Designing a minibinder for an IS200/IS605 family transposase

The target is a bacterial IS200/IS605 family transposase.

Target sequence: MPNTYSSHFFHIVFSTKNRRRLITQEIEKKIWTFISGSVKRAGATPLRVGGYDDHIHVLMMAKPSSNTSKIVQQIKGESSRWISQTFENRRTFKWQDGYASFTVSRSALSSVEAYIKNQRSHHSRMGFEDEYRKLLDLHDVDIVDEKYLFG

Starting binder: MLSRAERRQRRRLIRVMRRYIRQSVRMVRAGASEREFDRLLRRAARVLMRIARGNPALERRAIRFLRNLRSAWNWYLERRQ

All structures here are computed, and all effects on binding are predictions untested by experiment.

Problem 1. The first round changes the binder's F to L at position 37 and Q to E at position 81. Does predicted binding match, exceed or fall short of the starting design's?

Solution. It falls short, so the starting design remains the current lead. Binder F37, in helix 2, grazes target Y132, and the terminal Q81 makes a backbone hydrogen bond to target R19. The variant cannot be placed reliably, and neither change can be blamed alone.

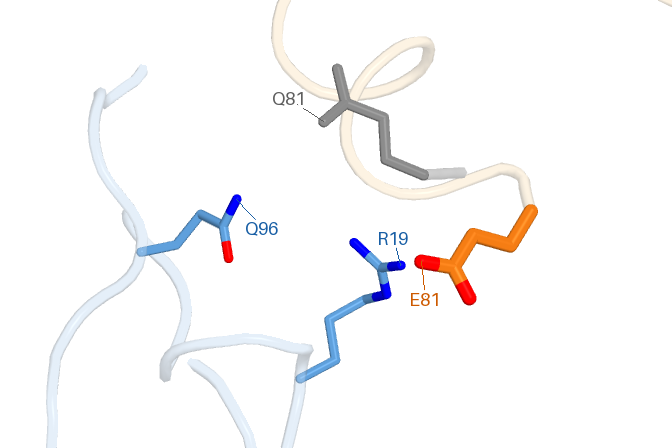
Q to E at position 81, overlaid on the earlier pose near target R19 and Q96, with the old side chain gray, the new orange and target residues blue. Each close-up shows one of several predicted models, with close polar atoms joined by dashes; some don't hold up in repeat predictions, and the text doesn't count them.

Problem 2. Is L to V at position 2 predicted to make binding stronger, weaker or no different?

Solution. About the same, and the change is not kept. Binder L2, in a loop, rests against target L149 and F150, while the shorter valine finds no lasting partner. That packing appears dispensable.

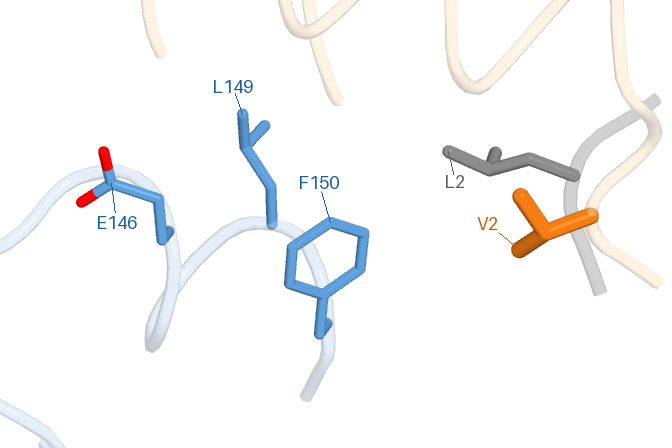
L to V at position 2, near target E146, L149 and F150.

Problem 3. Does M to G at position 1 diminish predicted binding?

Solution. No, it is essentially undiminished, but the current lead stays. Binder M1 only brushes target F150 and glycine holds no contact, so there is probably little to lose.

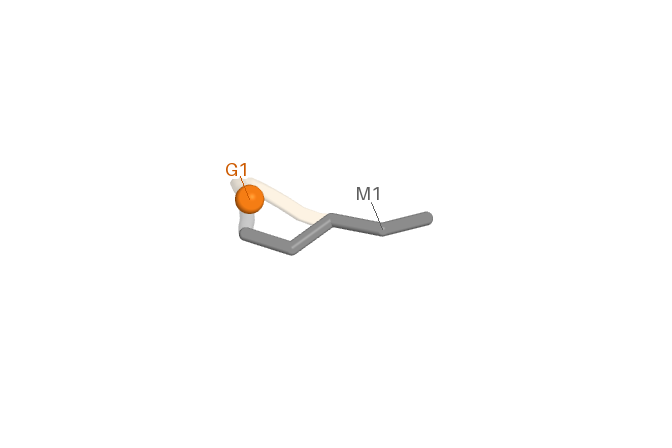
M to G at position 1, with the old binder overlaid on the new pose and no target residue close enough to draw.

Problem 4. With R to Y at position 10, does the binder retain, exceed or fall short of the current lead's predicted binding?

Solution. It roughly retains it, and the change is dropped. In helix 1, arginine's glancing contact with target I143 gives way to tyrosine packing against target L149, with no evident net benefit.

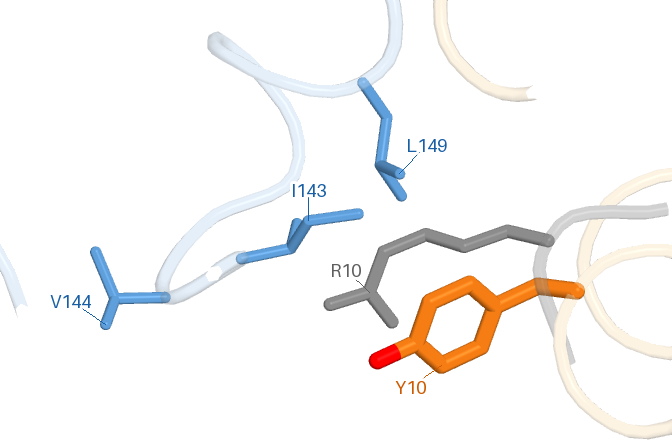
R to Y at position 10, near target I143, V144 and L149.

Problem 5. Which prediction fits V to Y at position 28: stronger binder, weaker binder or no change?

Solution. Weaker binder, so valine stays. Binder V28, in helix 1, lies against target Y132. The variant has no dependable pose, perhaps because a large ring cannot fit where the compact valine does.

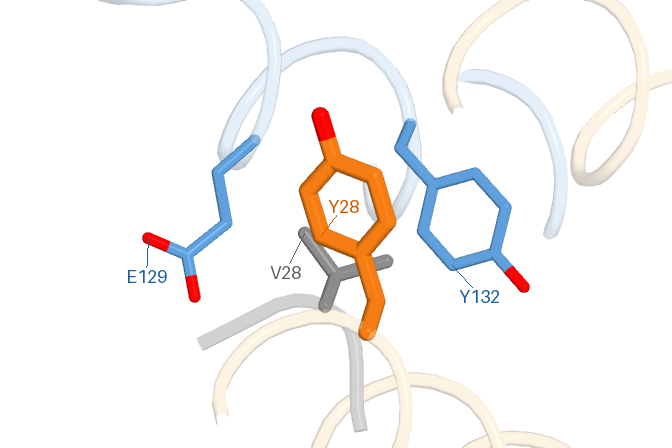
V to Y at position 28, near target E129 and Y132.

Problem 6. Is predicted binding diminished by R to F at position 29 together with Q to F at position 81?

Solution. Yes, and both are discarded. Binder R29 lies against the acidic target E129, and binder Q81 bonds to target R19. Phenylalanine may suit these charged neighbors poorly, but the variant's placement is uncertain and the changes cannot be separated.

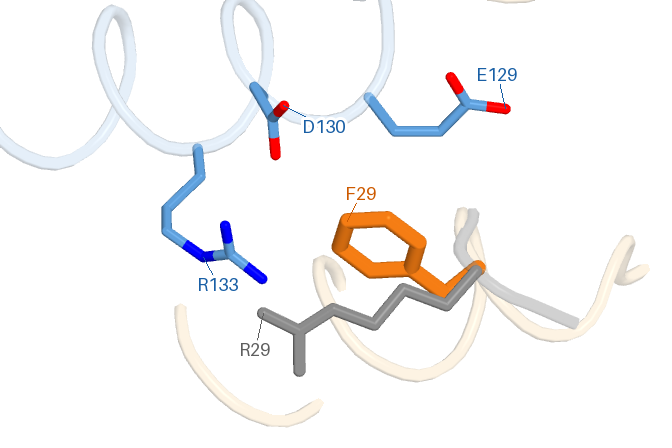
R to F at position 29, near target E129, D130 and R133.

Problem 7. This round combines W to F at position 75 with R to M at position 79. Does predicted binding match, exceed or trail the current lead's?

Solution. It exceeds it, and both helix 3 changes carry forward. Binder W75 contacts target V13, F14, S15, H55 and L135. The smaller phenylalanine keeps V13 and L135 and reaches target E131 and Y132. Methionine gives up arginine's salt bridge to target D54 and hydrogen bond to target H55, packing against H55 instead while retaining target R19 and F128. A better hydrophobic fit is plausible, though the credit belongs to the pair.

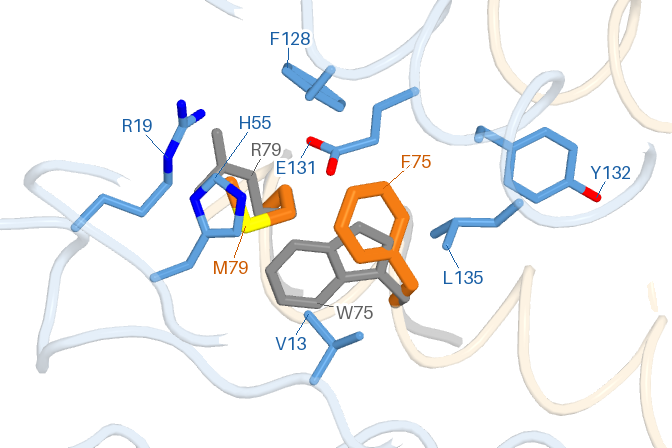
W to F at position 75 and R to M at position 79, among target V13, R19, H55, F128, Y132 and L135.

Problem 8. Is S to I at position 24 expected to strengthen binding, weaken it or leave it alone?

Solution. Weaken it greatly, so serine stays. Binder S24, in helix 1, sits against target Y132 and hydrogen bonds to it. Isoleucine adds bulk and lacks a hydroxyl, either of which could explain why no convincing pose emerges.

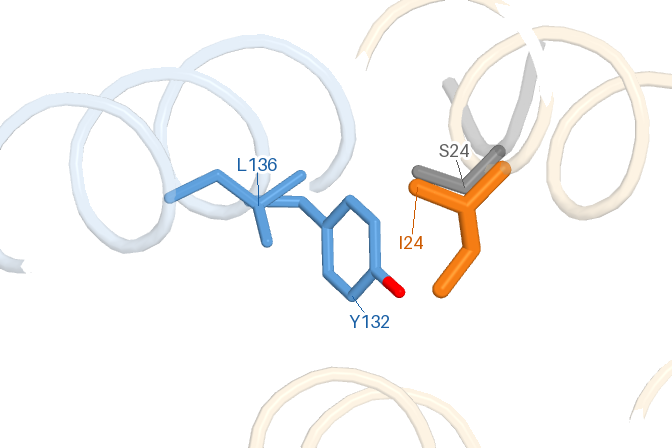
S to I at position 24, near target Y132 and L136.

Problem 9. Does F to I at position 75 reduce predicted binding?

Solution. Yes, sharply, and the current lead stands. The binder's ring nestles among target V13, E131, Y132 and L135, whereas the variant cannot be positioned with confidence. Hydrophobicity alone seems insufficient without the ring's size and flat shape.

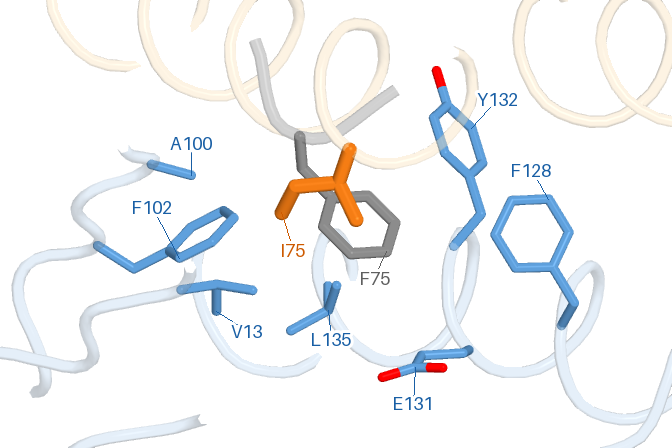
F to I at position 75, among target V13, E131, Y132 and L135.

Problem 10. After N to Y at position 68, does modeled binding equal, exceed or fall short of the current lead's?

Solution. It falls far short, so asparagine stays. Binder N68, in helix 3, rests against target F102. The variant lacks a trustworthy pose, so crowding by the larger tyrosine is only a possible explanation.

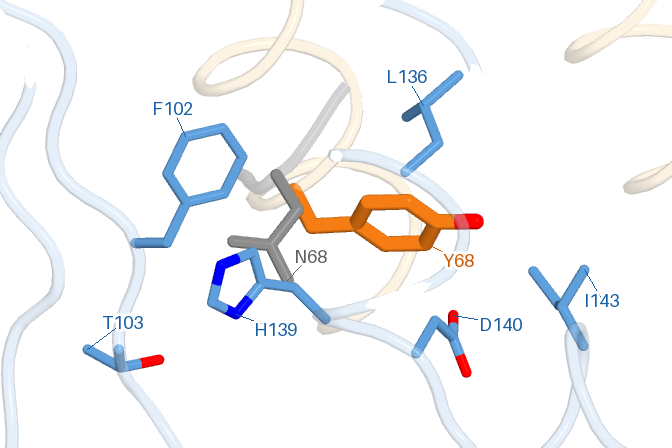
N to Y at position 68, near target F102, H139 and D140.

Problem 11. How should R to A at position 67 be sorted: stronger, weaker or unchanged predicted binding?

Solution. Stronger, and alanine joins the current lead. Binder R67 only skims target T103, and alanine has no persistent partner, so the contacts do not explain the gain. Alanine's preference for helices might help.

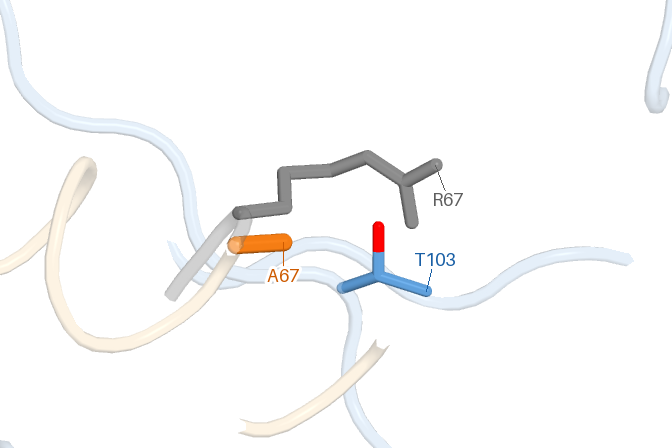
R to A at position 67, near target T103.

Problem 12. Is modeled binding diminished by I to R at position 21?

Solution. No, it is enhanced, and the change is kept. Binder I21, in helix 1, packs against target R133 and L136. Arginine loses the L136 contact but forms a salt bridge with target D137, which may outweigh repulsion from the positive R133. Binder I14 and R18 also gain packing against target L149 and I143, respectively.

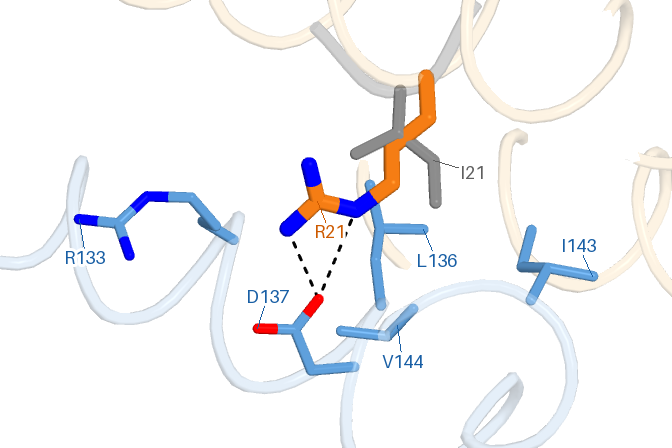
I to R at position 21, near target R133, L136 and D137.

Problem 13. With E to M at position 78, does the binder retain, exceed or fall below the current lead's predicted binding?

Solution. It exceeds it and becomes the current lead. Binder E78, in helix 3, hydrogen bonds to target S15 and the backbone of target G98 and Y99. Methionine instead lies against target strand residues V13 and F14. Covering this nonpolar surface may be worth more than bonds that require a charged group to shed water.

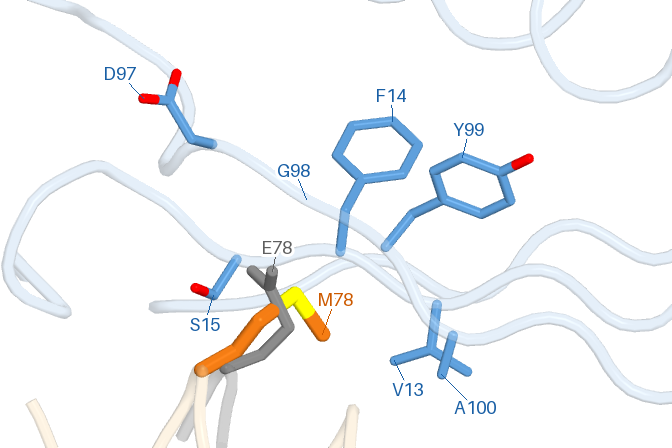
E to M at position 78, near target V13, F14, S15, G98 and Y99.

Problem 14. Do S to T at position 24 and R to M at position 61 together give stronger, weaker or unchanged predicted binding?

Solution. Weaker, so neither is kept. Threonine preserves serine's hydrogen bond and packing with target Y132. Binder R61, in helix 3, forms salt bridges with target D140 and D142, while methionine merely grazes D142. Lost charge pairing is the likelier cause, although this round does not isolate it.

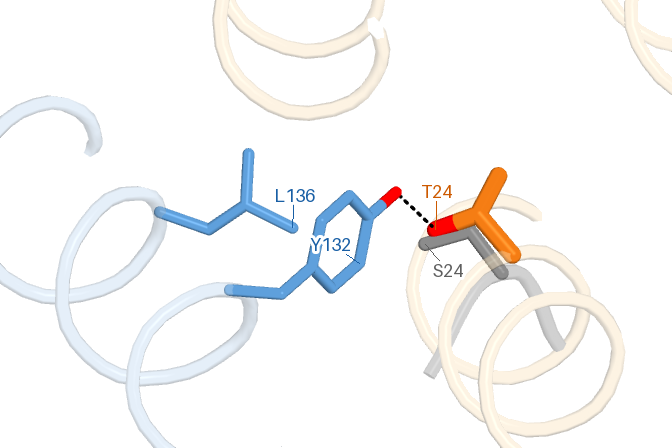
S to T at position 24, near target Y132 and L136.

Problem 15. Does L to V at position 69 diminish expected binding?

Solution. Yes, and leucine stays. Both side chains reach target L136 from helix 3, but with valine, binder I14 loses target L149, and binder R18 loses its packing and hydrogen bond with target I143. The shorter side chain may shift how the binder sits.

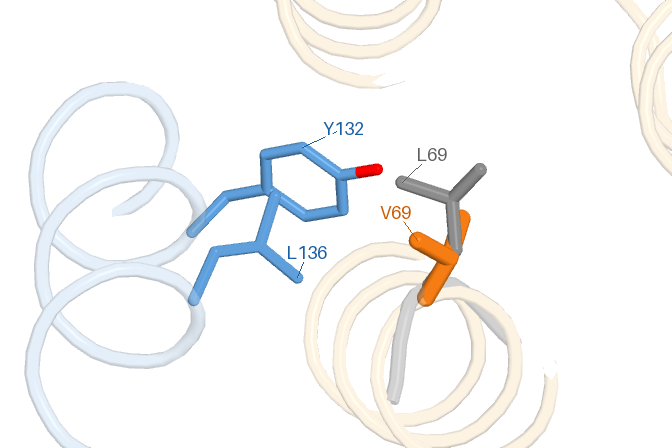
L to V at position 69, near target Y132 and L136.

Problem 16. This round pairs R to Y at position 10 with M to Y at position 78. Does predicted binding match, surpass or trail the current lead's?

Solution. It trails by a wide margin, and both are dropped. Binder position 10 trades a faint contact with target F150 for packing against target L149. Binder position 78 leaves target V13 and F14 for G98 and Y99. Since the first change is about neutral in round 4, suspicion falls on position 78, though that comparison involves an earlier design.

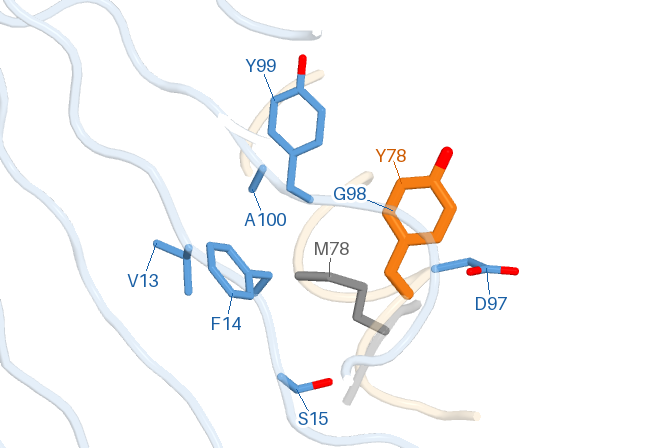
M to Y at position 78, near target V13, F14, G98 and Y99.

Problem 17. Is F to S at position 75 predicted to give a stronger binder, a weaker binder or no change?

Solution. A far weaker binder, so phenylalanine stays. Its ring contacts target V13, F128, E131, Y132 and L135, while serine scarcely reaches target V13, A100 and L135. The small polar side chain probably leaves this largely hydrophobic pocket unfilled.

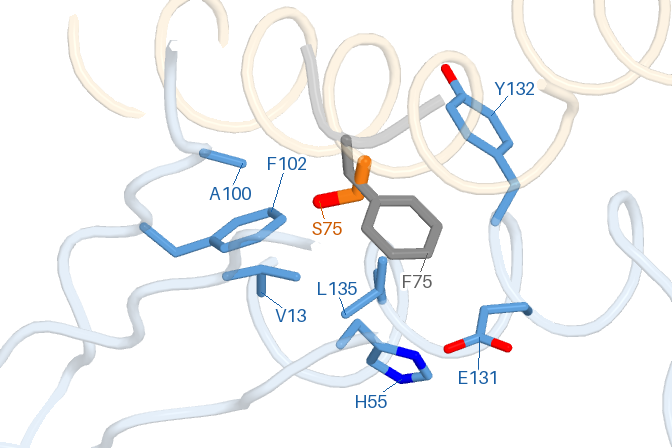
F to S at position 75, among target V13, A100, Y132 and L135.

The best design overall comes from round 13 and is predicted to bind far better than the start. It carries I to R at position 21, R to A at position 67, W to F at position 75, E to M at position 78 and R to M at position 79.

Final binder: MLSRAERRQRRRLIRVMRRYRRQSVRMVRAGASEREFDRLLRRAARVLMRIARGNPALERRAIRFLANLRSAWNFYLMMRQ

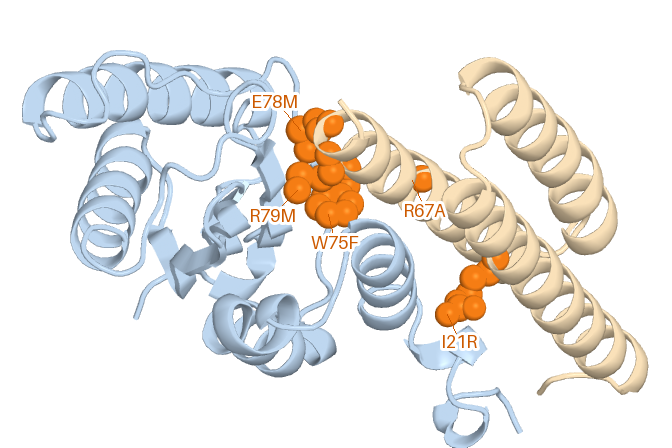
The final complex, with the target pale blue, the binder pale orange and side chains that differ from the start as orange spheres.

The predictions favor a hydrophobic cluster near the end of binder helix 3: phenylalanine at position 75 among target V13, Y132 and L135, and flexible methionine at position 78 against target V13 and F14. Methionine at position 79, tested only in a pair, covers target R19, H55 and F128. Elsewhere they favor compact binder S24 and V28 beside target Y132, binder L69 against target L136, and alanine at position 67. Charge pairing also appears useful, with binder R21 facing target D137 and binder R61 facing target D140 and D142.

They disfavor isoleucine or serine at binder position 75, isoleucine at 24, valine at 69, and tyrosine at 28, 68 and probably 78. The changes tried alone at positions 1, 2 and 10 matter little. In these models, the target rewards closely fitted nonpolar side chains at the core, with arginines meeting its acidic residues nearby.